# Designing a minibinder against a DUF3572 protein

Our target was the DUF3572 domain-containing protein from an unclassified Hyphomicrobium.

Target sequence: MQSDRAESIGVSALLFLAGETDRLVRFLTLTGLGPAELRAESRSPRILAAVLEHLLQDESLLLVFCASDSVPPEDIAPARRLLAEIAGEIDDPEFSA

Starting binder: MNPESAEELKRLRAEIAELEAERDALVAFLRKNGGSVDQVLEVLGVIGEKLFSTVMKIEAIQQ

Modelled complex:
Amino acid sequence: MQSDRAESIGVSALLFLAGETDRLVRFLTLTGLGPAELRAESRSPRILAAVLEHLLQDESLLLVFCASDSVPPEDIAPARRLLAEIAGEIDDPEFSA
Amino acid sequence: MNPESAEELKRLRAEIAELEAERDALVAFLRKNGGSVDQVLEVLGVIGEKLFSTVMKIEAIQQ
């Protein structure tokens, strides 16, 4: 999977969560992400990975997202893994190799 | 519920409605026009912070 596709899936998933207040609030509550974390550009792959992890932990919500945004459900886990890997490279590049 | 709490709840619900309208417009714009990952996170981070904070205040009153 290419990083551009993983980021596209992550952004689509974020917009999906943001489109409903209850979904967005539940995501922020369960992940513990504060407003500063959401606005930190240097953490964008980490935020996108957290969005996809949230969906992977809620199968019914995951399937609604995949249907609404035409994303194969089998692509979500690989996209999350790649985004998490990119986030590890940004946060601690000496250990990402 | 006392009148002060009922009045505050009314103000917070009106604020939620305004924030939800702003959020809907921003989400629709971003879905239609795209944007870099950083732009999407910045925009949704600002509105998400406001929505989250306002919902938490409502829940604190209703407990």
């Amino acid at each position: 999977m290419q990083s551009d596709r993983a980021e596209s899936i992550g952004v689509s998933a974020l917009l999906f969560l943001a489109g409903e207040t209850d979904r967005l609030v539940r995501f922020l509550t369960l992940t513990g992400l504060g407003p500063a974390e959401l606005r930190a550009e240097s953490r964008s792959p980490r935020i996108l990975a957290a969005v996809l992890e949230h969906l992977l932990q809620d199968e019914s919500l995951l399937l609604v997202f995949c249907a609404s945004d035409s994303v194969p459900p089998e692509d979500i886990a690989p996209a999350r893994r790649l985004l998490a890997e990119i986030a590890g490279e940004i946060d601690d590049p000496e250990f990402s190799a | 519920m006392n009148p002060e709490s009922a009045e505050e709840l009314k103000r917070l619900r009106a604020e939620i409605a305004e924030l939800e309208a702003e959020r809907d417009a921003l989400v629709a714009f971003l879905r239609k026009n795209g944007g870099s990952v950083d732009q999407v996170l910045e925009v949704l981070g600002v509105i998400g912070e406001k929505l989250f904070s306002t919902v938490m205040k409502i829940e604190a009153i209703q407990q």

Every structure here was computed, and every statement about binding is a prediction from a modelled interface rather than a measurement.

## The middle of the second helix and its neighbours

In round one, we changed Gly45 to Arg and Val46 to Pro on the binder's second helix, and the predicted complex became tighter. Glycine, with no side chain, had only grazed the target's Leu38 and Arg39. Arginine lay against Leu38 and hydrogen-bonded to the target backbone at Leu38 and Glu41. That extra reach plausibly helped, although proline, which made no lasting contact itself, may have adjusted the helix. We kept both changes, and this design became our reference, the best so far and the basis for further changes.

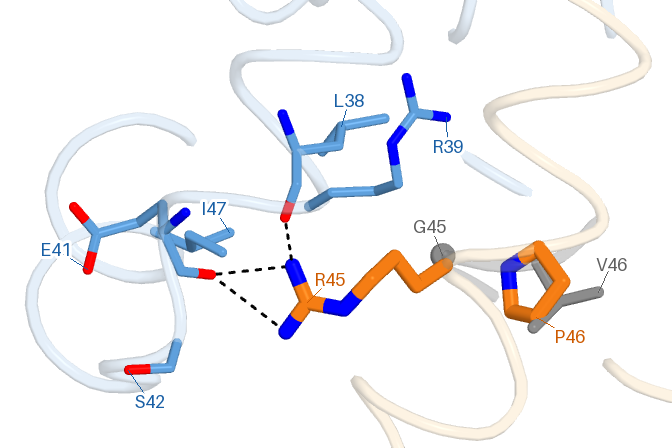
Gly45 to Arg and Val46 to Pro, with old side chains in gray, new ones in orange, and target residues including Leu38, Arg39 and Glu41 in blue. In every panel, a dashed line is a polar contact in that particular model; the text follows the consensus of the predictions, so the two can differ.

With Val37 to Asp, Leu44 to Lys and Arg45 to Gly in round two, modelled binding appeared greatly diminished. The binder could no longer be placed reliably. Its Val37 had rested on a patch including the target's Val11 and Leu48, and its Leu44 on the target's Leu14 and Ala18. Charging both hydrophobic positions while removing arginine's hydrogen bonds was probably too much at once.

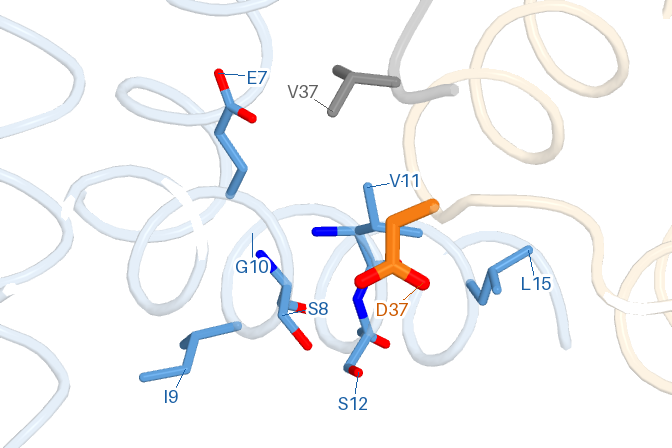
Val37 to Asp, overlaid on the reference pose near target Glu7, Val11 and Leu15.

Round three's Val27 to Tyr, Val40 to Ile and Glu49 to Leu were predicted to reduce affinity sharply against the reference. No dependable complex emerged, so we had only the old contacts to go on. The valines had touched the target's Ala18 and Val11, respectively, and Glu49 had formed a salt bridge with its Arg39. Leucine could not replace that charge, and tyrosine may have been too bulky.

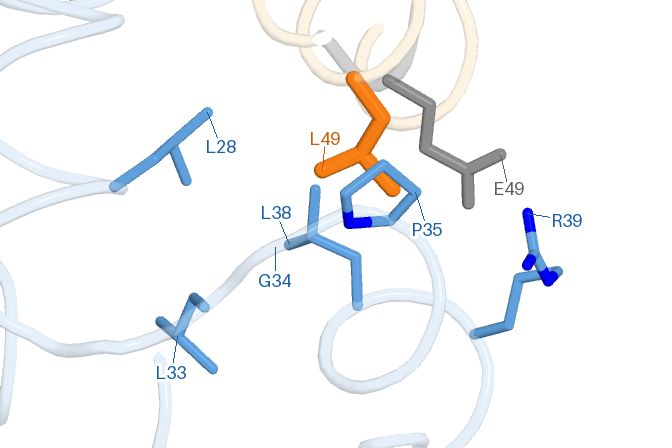
Glu49 to Leu, overlaid on the reference pose beside target Pro35, Leu38 and Arg39.

When round four introduced Glu20 to Asp, Arg45 to Leu and Pro46 to Ala, the computed complex was much weaker. On the binder's first helix, Asp20 preserved a hydrogen bond to the target's Thr21. Leu45 settled against the target's Leu38 and Ile47 but gave up arginine's bonds to the backbone, a possible cost. Alanine, like the proline it replaced, had no regular partner.

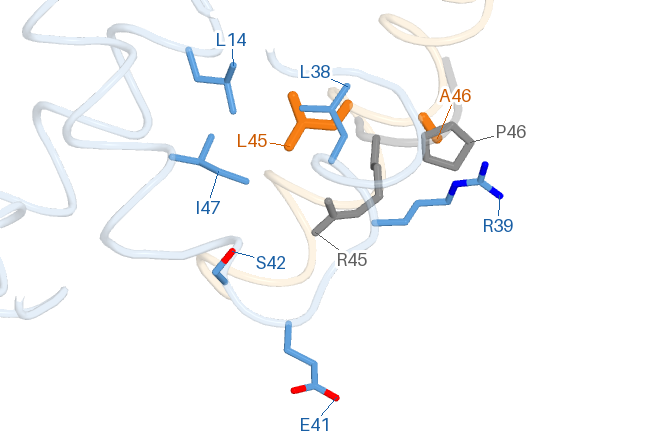
Arg45 to Leu and Pro46 to Ala, with target Leu38, Glu41 and Ile47.

With just Glu20 to Asp and Arg45 to Leu in round five, predicted binding appeared diminished. Asp20 again reached the target's Thr21, and Leu45 met its Leu38 and Arg39, but the backbone bonds were gone and the binder's Val37 lost contacts. The setback was smaller than in round four, suggesting that Ala46 had carried its own cost there, though no direct contact explained it.

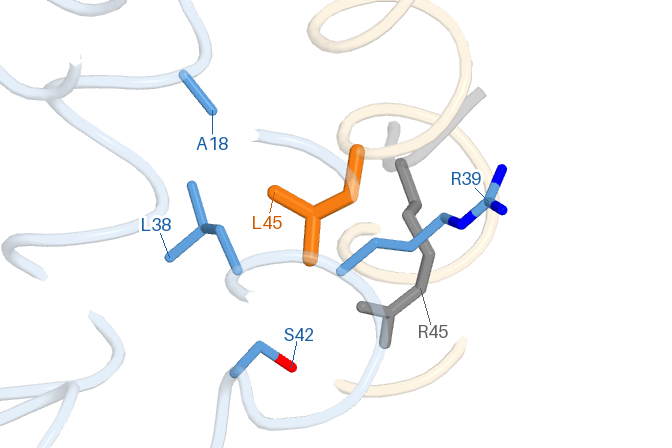
Arg45 to Leu near target Leu38 and Arg39, with the old binder superimposed on the new pose.

Round six combined Leu44 to Lys, Arg45 to Leu and Glu59 to Arg, and was predicted to enhance affinity over the reference. The binder shifted on the target. Where Leu44 had leaned on the target's Leu14 and Ala18, lysine ran along Ala18 and Gly19 and hydrogen-bonded to the backbone of Leu15. Lysine can suit such a spot, with a carbon chain for packing and an amine for a backbone carbonyl. Leu45 covered the target's Leu38 and Arg39, and position 59, previously out of contact, brushed its Val25 and Thr29. The binder's Asp38 also gained a salt bridge to the target's Arg43.

Notice that Lys44 and Leu45 had each appeared in losing designs, so their value seemed to depend on their neighbours and the pose. All three changes went into the new reference.

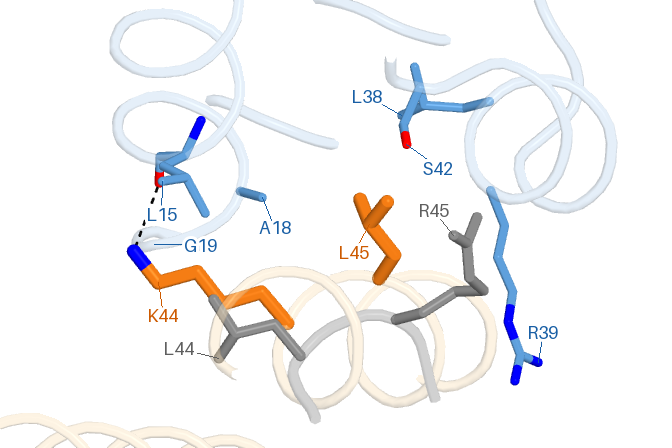
Leu44 to Lys and Arg45 to Leu near target Leu15, Ala18, Leu38 and Arg39, with the old binder superimposed on the new pose.

## The hydrophobic patches and the edge around target Thr21

When we made Leu41 to Glu and Phe52 to Trp in round seven, the predicted complex was far weaker. Its geometry became uncertain too. Leu41 had sat on the target's Leu14 and Leu15, and Phe52 among its Val25, Leu28, Thr29 and Pro35. A carboxylate against leucines, or a larger ring in an occupied space, could each have been responsible.

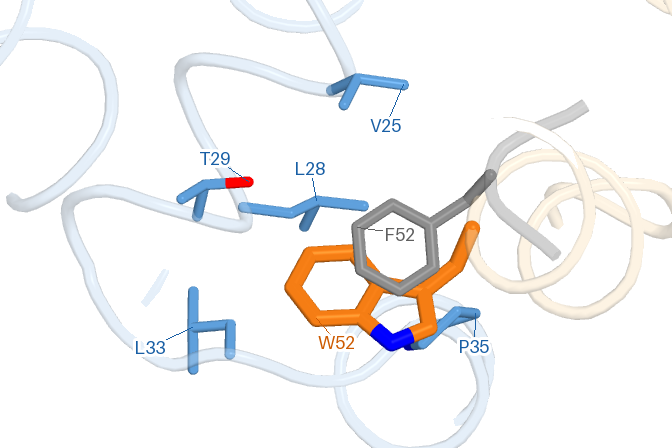
Phe52 to Trp, with target Val25, Leu28, Thr29 and Pro35.

In the presence of Arg23 to Asn and Leu45 to Pro, round eight's modelled binding appeared severely diminished. There was no trustworthy arrangement to inspect. From the first helix, Arg23 had hydrogen-bonded to the target's Thr21 and the backbone of Gly19, a span perhaps too long for asparagine. Proline may have sacrificed leucine's packing and, directly beside Pro46, distorted the second helix.

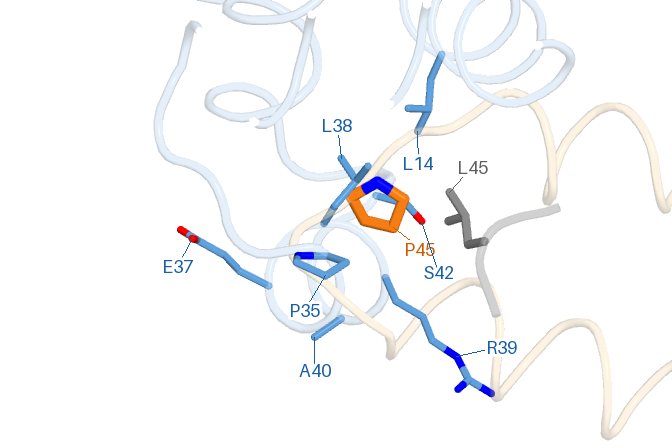
Leu45 to Pro, overlaid on the reference pose near target Leu38, Arg39 and Ser42.

Round nine's Glu20 to Asp, Lys32 to Arg and Val40 to Ile were predicted to preserve affinity. The shorter acid still bonded to the target's Thr21, isoleucine took over valine's contact with its Leu15, and binder position 32 stayed off the interface. Each change conserved its chemistry, which probably explained the tie. We kept the reference as it was.

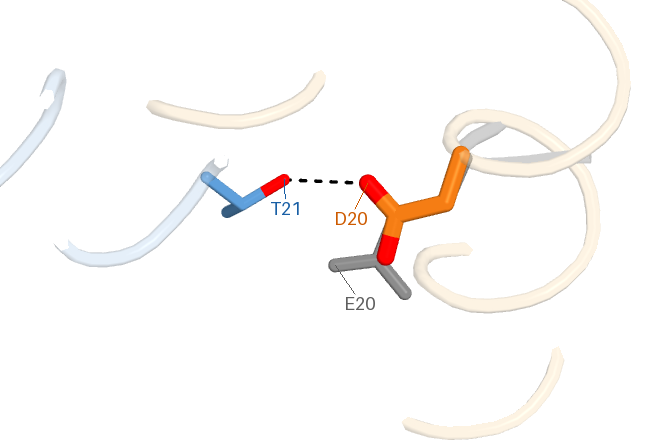
Glu20 to Asp beside target Thr21.

When round ten brought in Arg23 to Tyr and Glu42 to Ser, the computed complex was much weaker. The binder found no convincing position. The changes removed both the arginine bonded to the target's Gly19 and Thr21 and an acid paired with its Arg39. A rigid ring and a short, neutral serine were probably poor substitutes for those long, charged side chains.

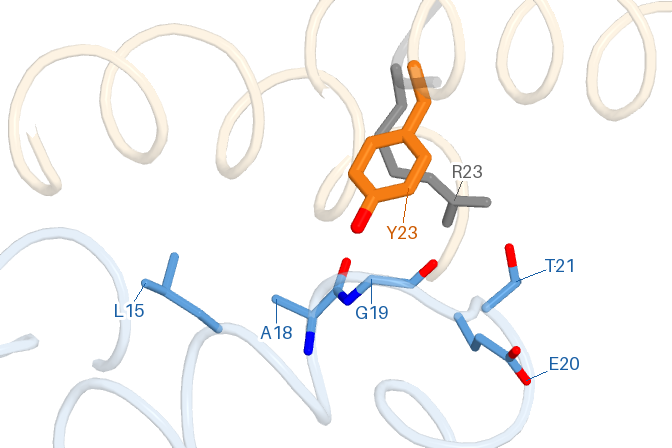
Arg23 to Tyr, overlaid on the reference pose near target Ala18, Gly19 and Thr21.

With Glu20 to Ala, Asp24 to Met and Phe52 to Ile in round eleven, predicted binding fell steeply. The placement was again unresolved. Asp24 had no regular contact to lose, but alanine could not maintain the hydrogen bond to the target's Thr21, and the smaller, branched isoleucine may have left the patch around its Leu28 poorly covered.

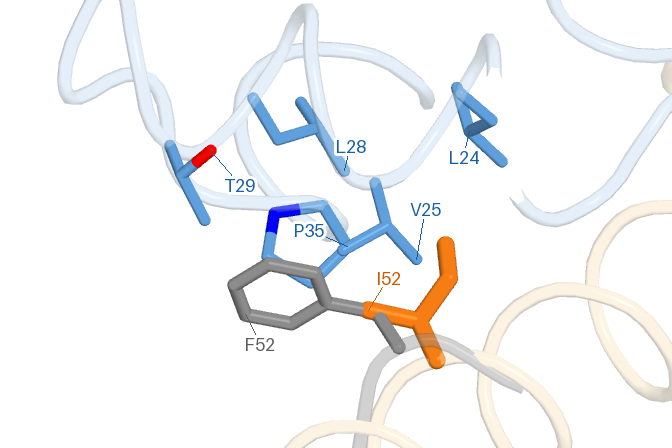
Phe52 to Ile, overlaid on the reference pose among target Val25, Leu28 and Pro35.

## The target's arginines and the centre of the interface

Round twelve's Asp38 to Asn and Pro46 to Ser were expected to leave affinity about level with the reference. Asparagine traded the salt bridge with the target's Arg43 for a hydrogen bond, and serine rested against its Arg39, as proline did in the reference. Apparently neither that charge nor the proline ring was indispensable in this pose. Neither change was carried forward.

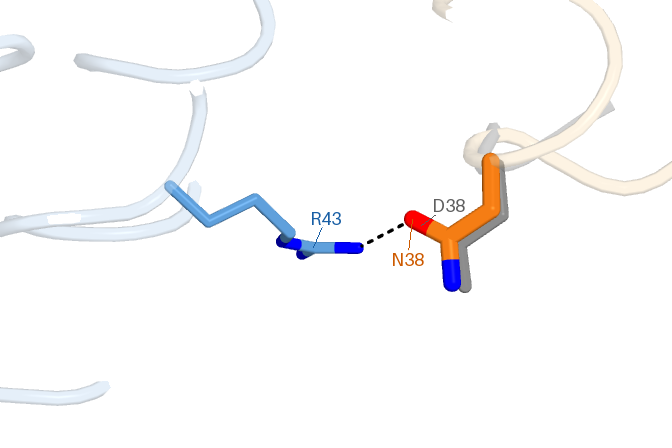
Asp38 to Asn beside target Arg43.

When Asp38 to Glu, Lys44 to Leu and Pro46 to Glu were introduced in round thirteen, the modelled complex was far weaker. Binder positions 38 and 46 let go of the target's Arg43 and Arg39, respectively, so offering acids to these arginines did not guarantee salt bridges. Leu44 found the target's Leu14 and Leu24 but lost lysine's bond to the backbone of Leu15. The new packing seemingly could not make up for those losses.

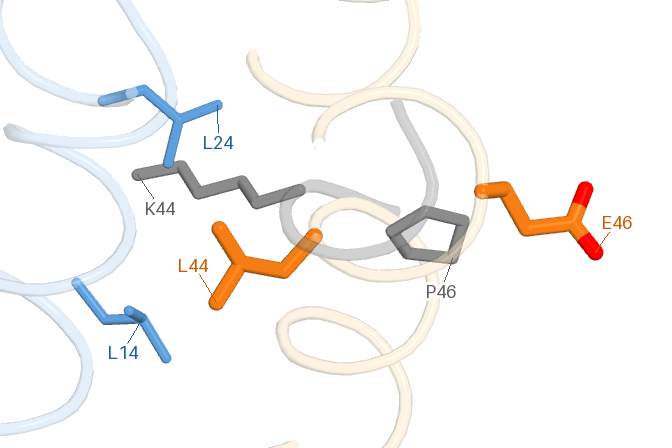
Lys44 to Leu and Pro46 to Glu, with target Leu14 and Leu24 and the old binder superimposed on the new pose.

With Val40 to Ile, Glu49 to Asn and Phe52 to Met in round fourteen, computed binding appeared greatly diminished. We obtained no reliable structure. Since Ile40 had been tolerated in round nine, suspicion fell on the other two. Glu49 had lain against the target's Pro35 and Ala36, where asparagine might fall short, and flexible methionine lacked phenylalanine's broad, flat face.

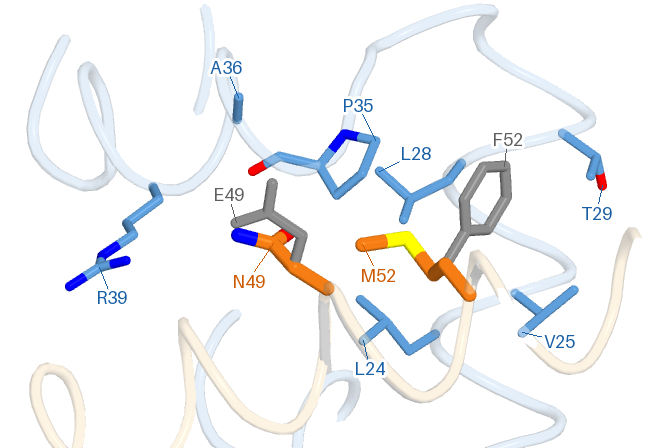
Phe52 to Met and Glu49 to Asn, overlaid on the reference pose near target Leu28, Pro35 and Ala36.

Ala28 to Asp and Asp38 to Glu, in round fifteen, were predicted to preserve affinity. Position 28 on the binder's first helix made no steady contact either way, and the longer acid retained the salt bridge to the target's Arg43. Glu38 alone was therefore unlikely to explain round thirteen. The reference stayed unchanged.

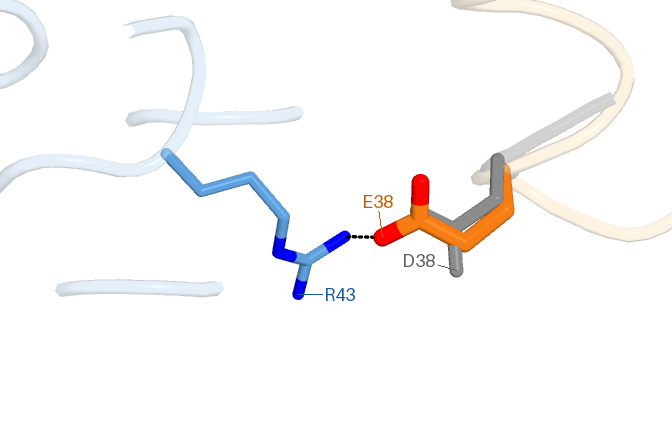
Asp38 to Glu beside target Arg43.

When round sixteen introduced Gln39 to Glu, Lys44 to Leu and Gln62 to Leu, the predicted complex was weaker. Binder positions 39 and 62 remained out of contact. Leu44 only skimmed the target's Leu14, Leu15 and Ala18, without lysine's hydrogen bond. The pose moved, separating the binder's Leu41 from the target's Leu15, and the binder's Pro46 from the target's Arg39. This suggested that Lys44 helped hold the reference pose, though it was never changed alone.

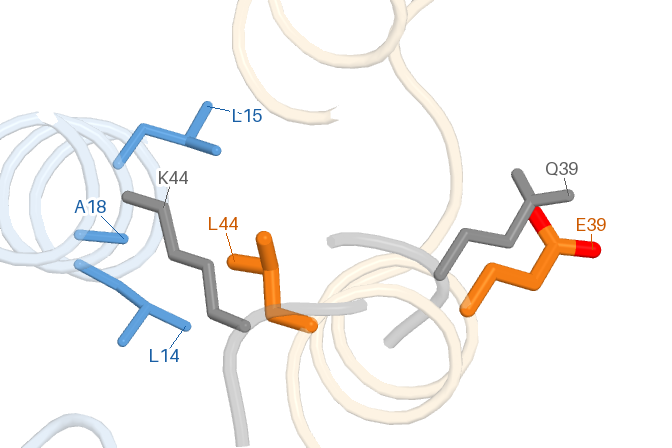
Lys44 to Leu and Gln39 to Glu, with target Leu14, Leu15 and Ala18 and the old binder superimposed on the new pose.

## The surface around target Val25 and Pro35

In the presence of Leu45 to Met, Gly48 to Glu and Phe52 to Tyr, round seventeen's modelled binding appeared much diminished. The new contacts were uncertain. Gly48 had just brushed the target's Leu24, so glutamate may have forced bulk and charge against a hydrophobic residue. Tyrosine added a hydroxyl at a largely nonpolar patch, and methionine may have fitted the target's Leu38 differently.

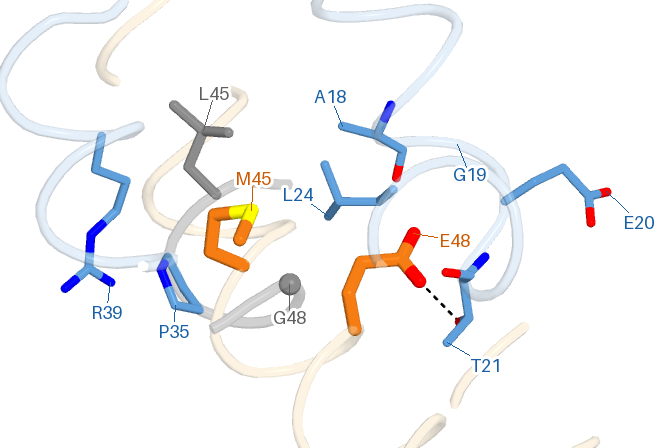
Leu45 to Met and Gly48 to Glu, with target Thr21, Leu24, Pro35 and Arg39.

Round eighteen's Arg23 to His, Glu49 to Asn and Arg59 to Leu were predicted to reduce affinity substantially. No clear binding mode remained. Arg59 had touched the target only lightly, so the likelier causes were histidine's shorter reach toward the target's Gly19 and Thr21, and poorer coverage of its Pro35 and Ala36 by asparagine.

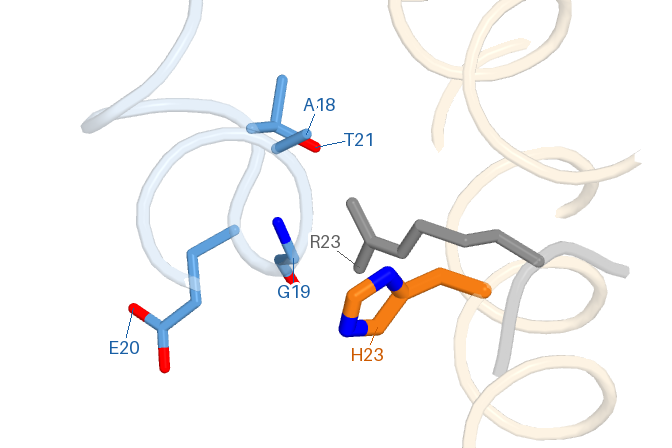
Arg23 to His, overlaid on the reference pose near target Gly19 and Thr21.

When we made Glu49 to Thr, Leu51 to Gln and Phe52 to Leu in round nineteen, the computed complex was far weaker. The binder could not be positioned with confidence. Leu51, which had rested on the target's Thr21, became polar, while both neighbours facing the target's Pro35 became smaller. Together, the changes probably thinned the packing along this stretch of helix.

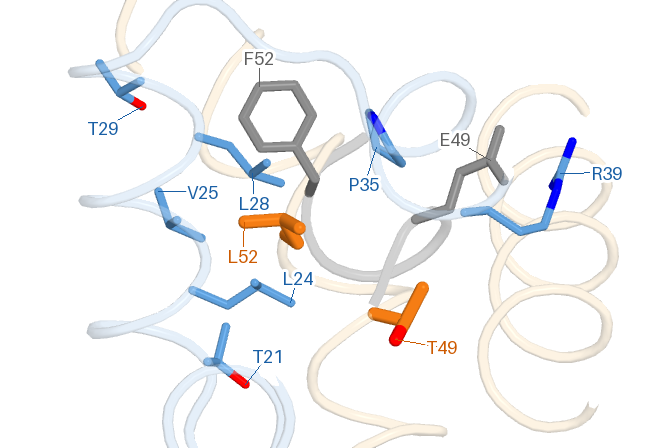
Phe52 to Leu and Glu49 to Thr, with target Val25, Leu28, Thr29 and Pro35.

## The whole interface

The best design overall came from round six. It carried Leu44 to Lys, Gly45 to Leu, Val46 to Pro and Glu59 to Arg, and was predicted to bind far better than the start, through a confidently modelled interface.

Final binder: MNPESAEELKRLRAEIAELEAERDALVAFLRKNGGSVDQVLEVKLPIGEKLFSTVMKIRAIQQ

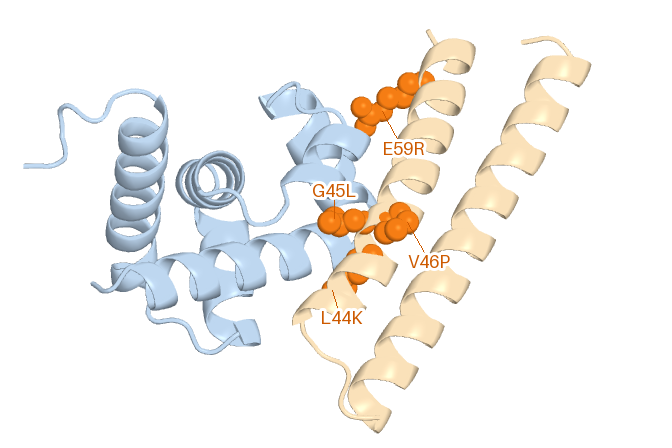
The whole final complex, with the target in pale blue, the binder in pale orange, and side chains that differ from the start as orange spheres.

So what did this target want from a binder? The predictions favored a hydrophobic face on the second helix: Val40 or Ile40, with Leu41, at the target's Leu14 and Leu15 patch, Leu45 on its Leu38, and Phe52 among its Val25, Leu28, Thr29 and Pro35. The binder's Leu51, Val55 and Met56 extended that face, and its Glu49 covered the target's Pro35 and Ala36.

Around this packing, they favored polar side chains able to reach a partner. The binder's Lys44 and Arg23 donated hydrogen bonds to the target backbone, an acid of either length at position 20 met the target's Thr21, and Glu42 paired with the target's Arg39. At binder position 38, Asp, Glu or Asn could each engage the target's Arg43.

The predictions disfavored designs that put an acid at binder position 41 or 48, placed proline at 45, or returned Lys44 to leucine. Every design that replaced Arg23, Glu49 or Phe52 also fared much worse. Those changes always came with others, so no single one was shown to be the cause, but the predictions favored keeping all three residues.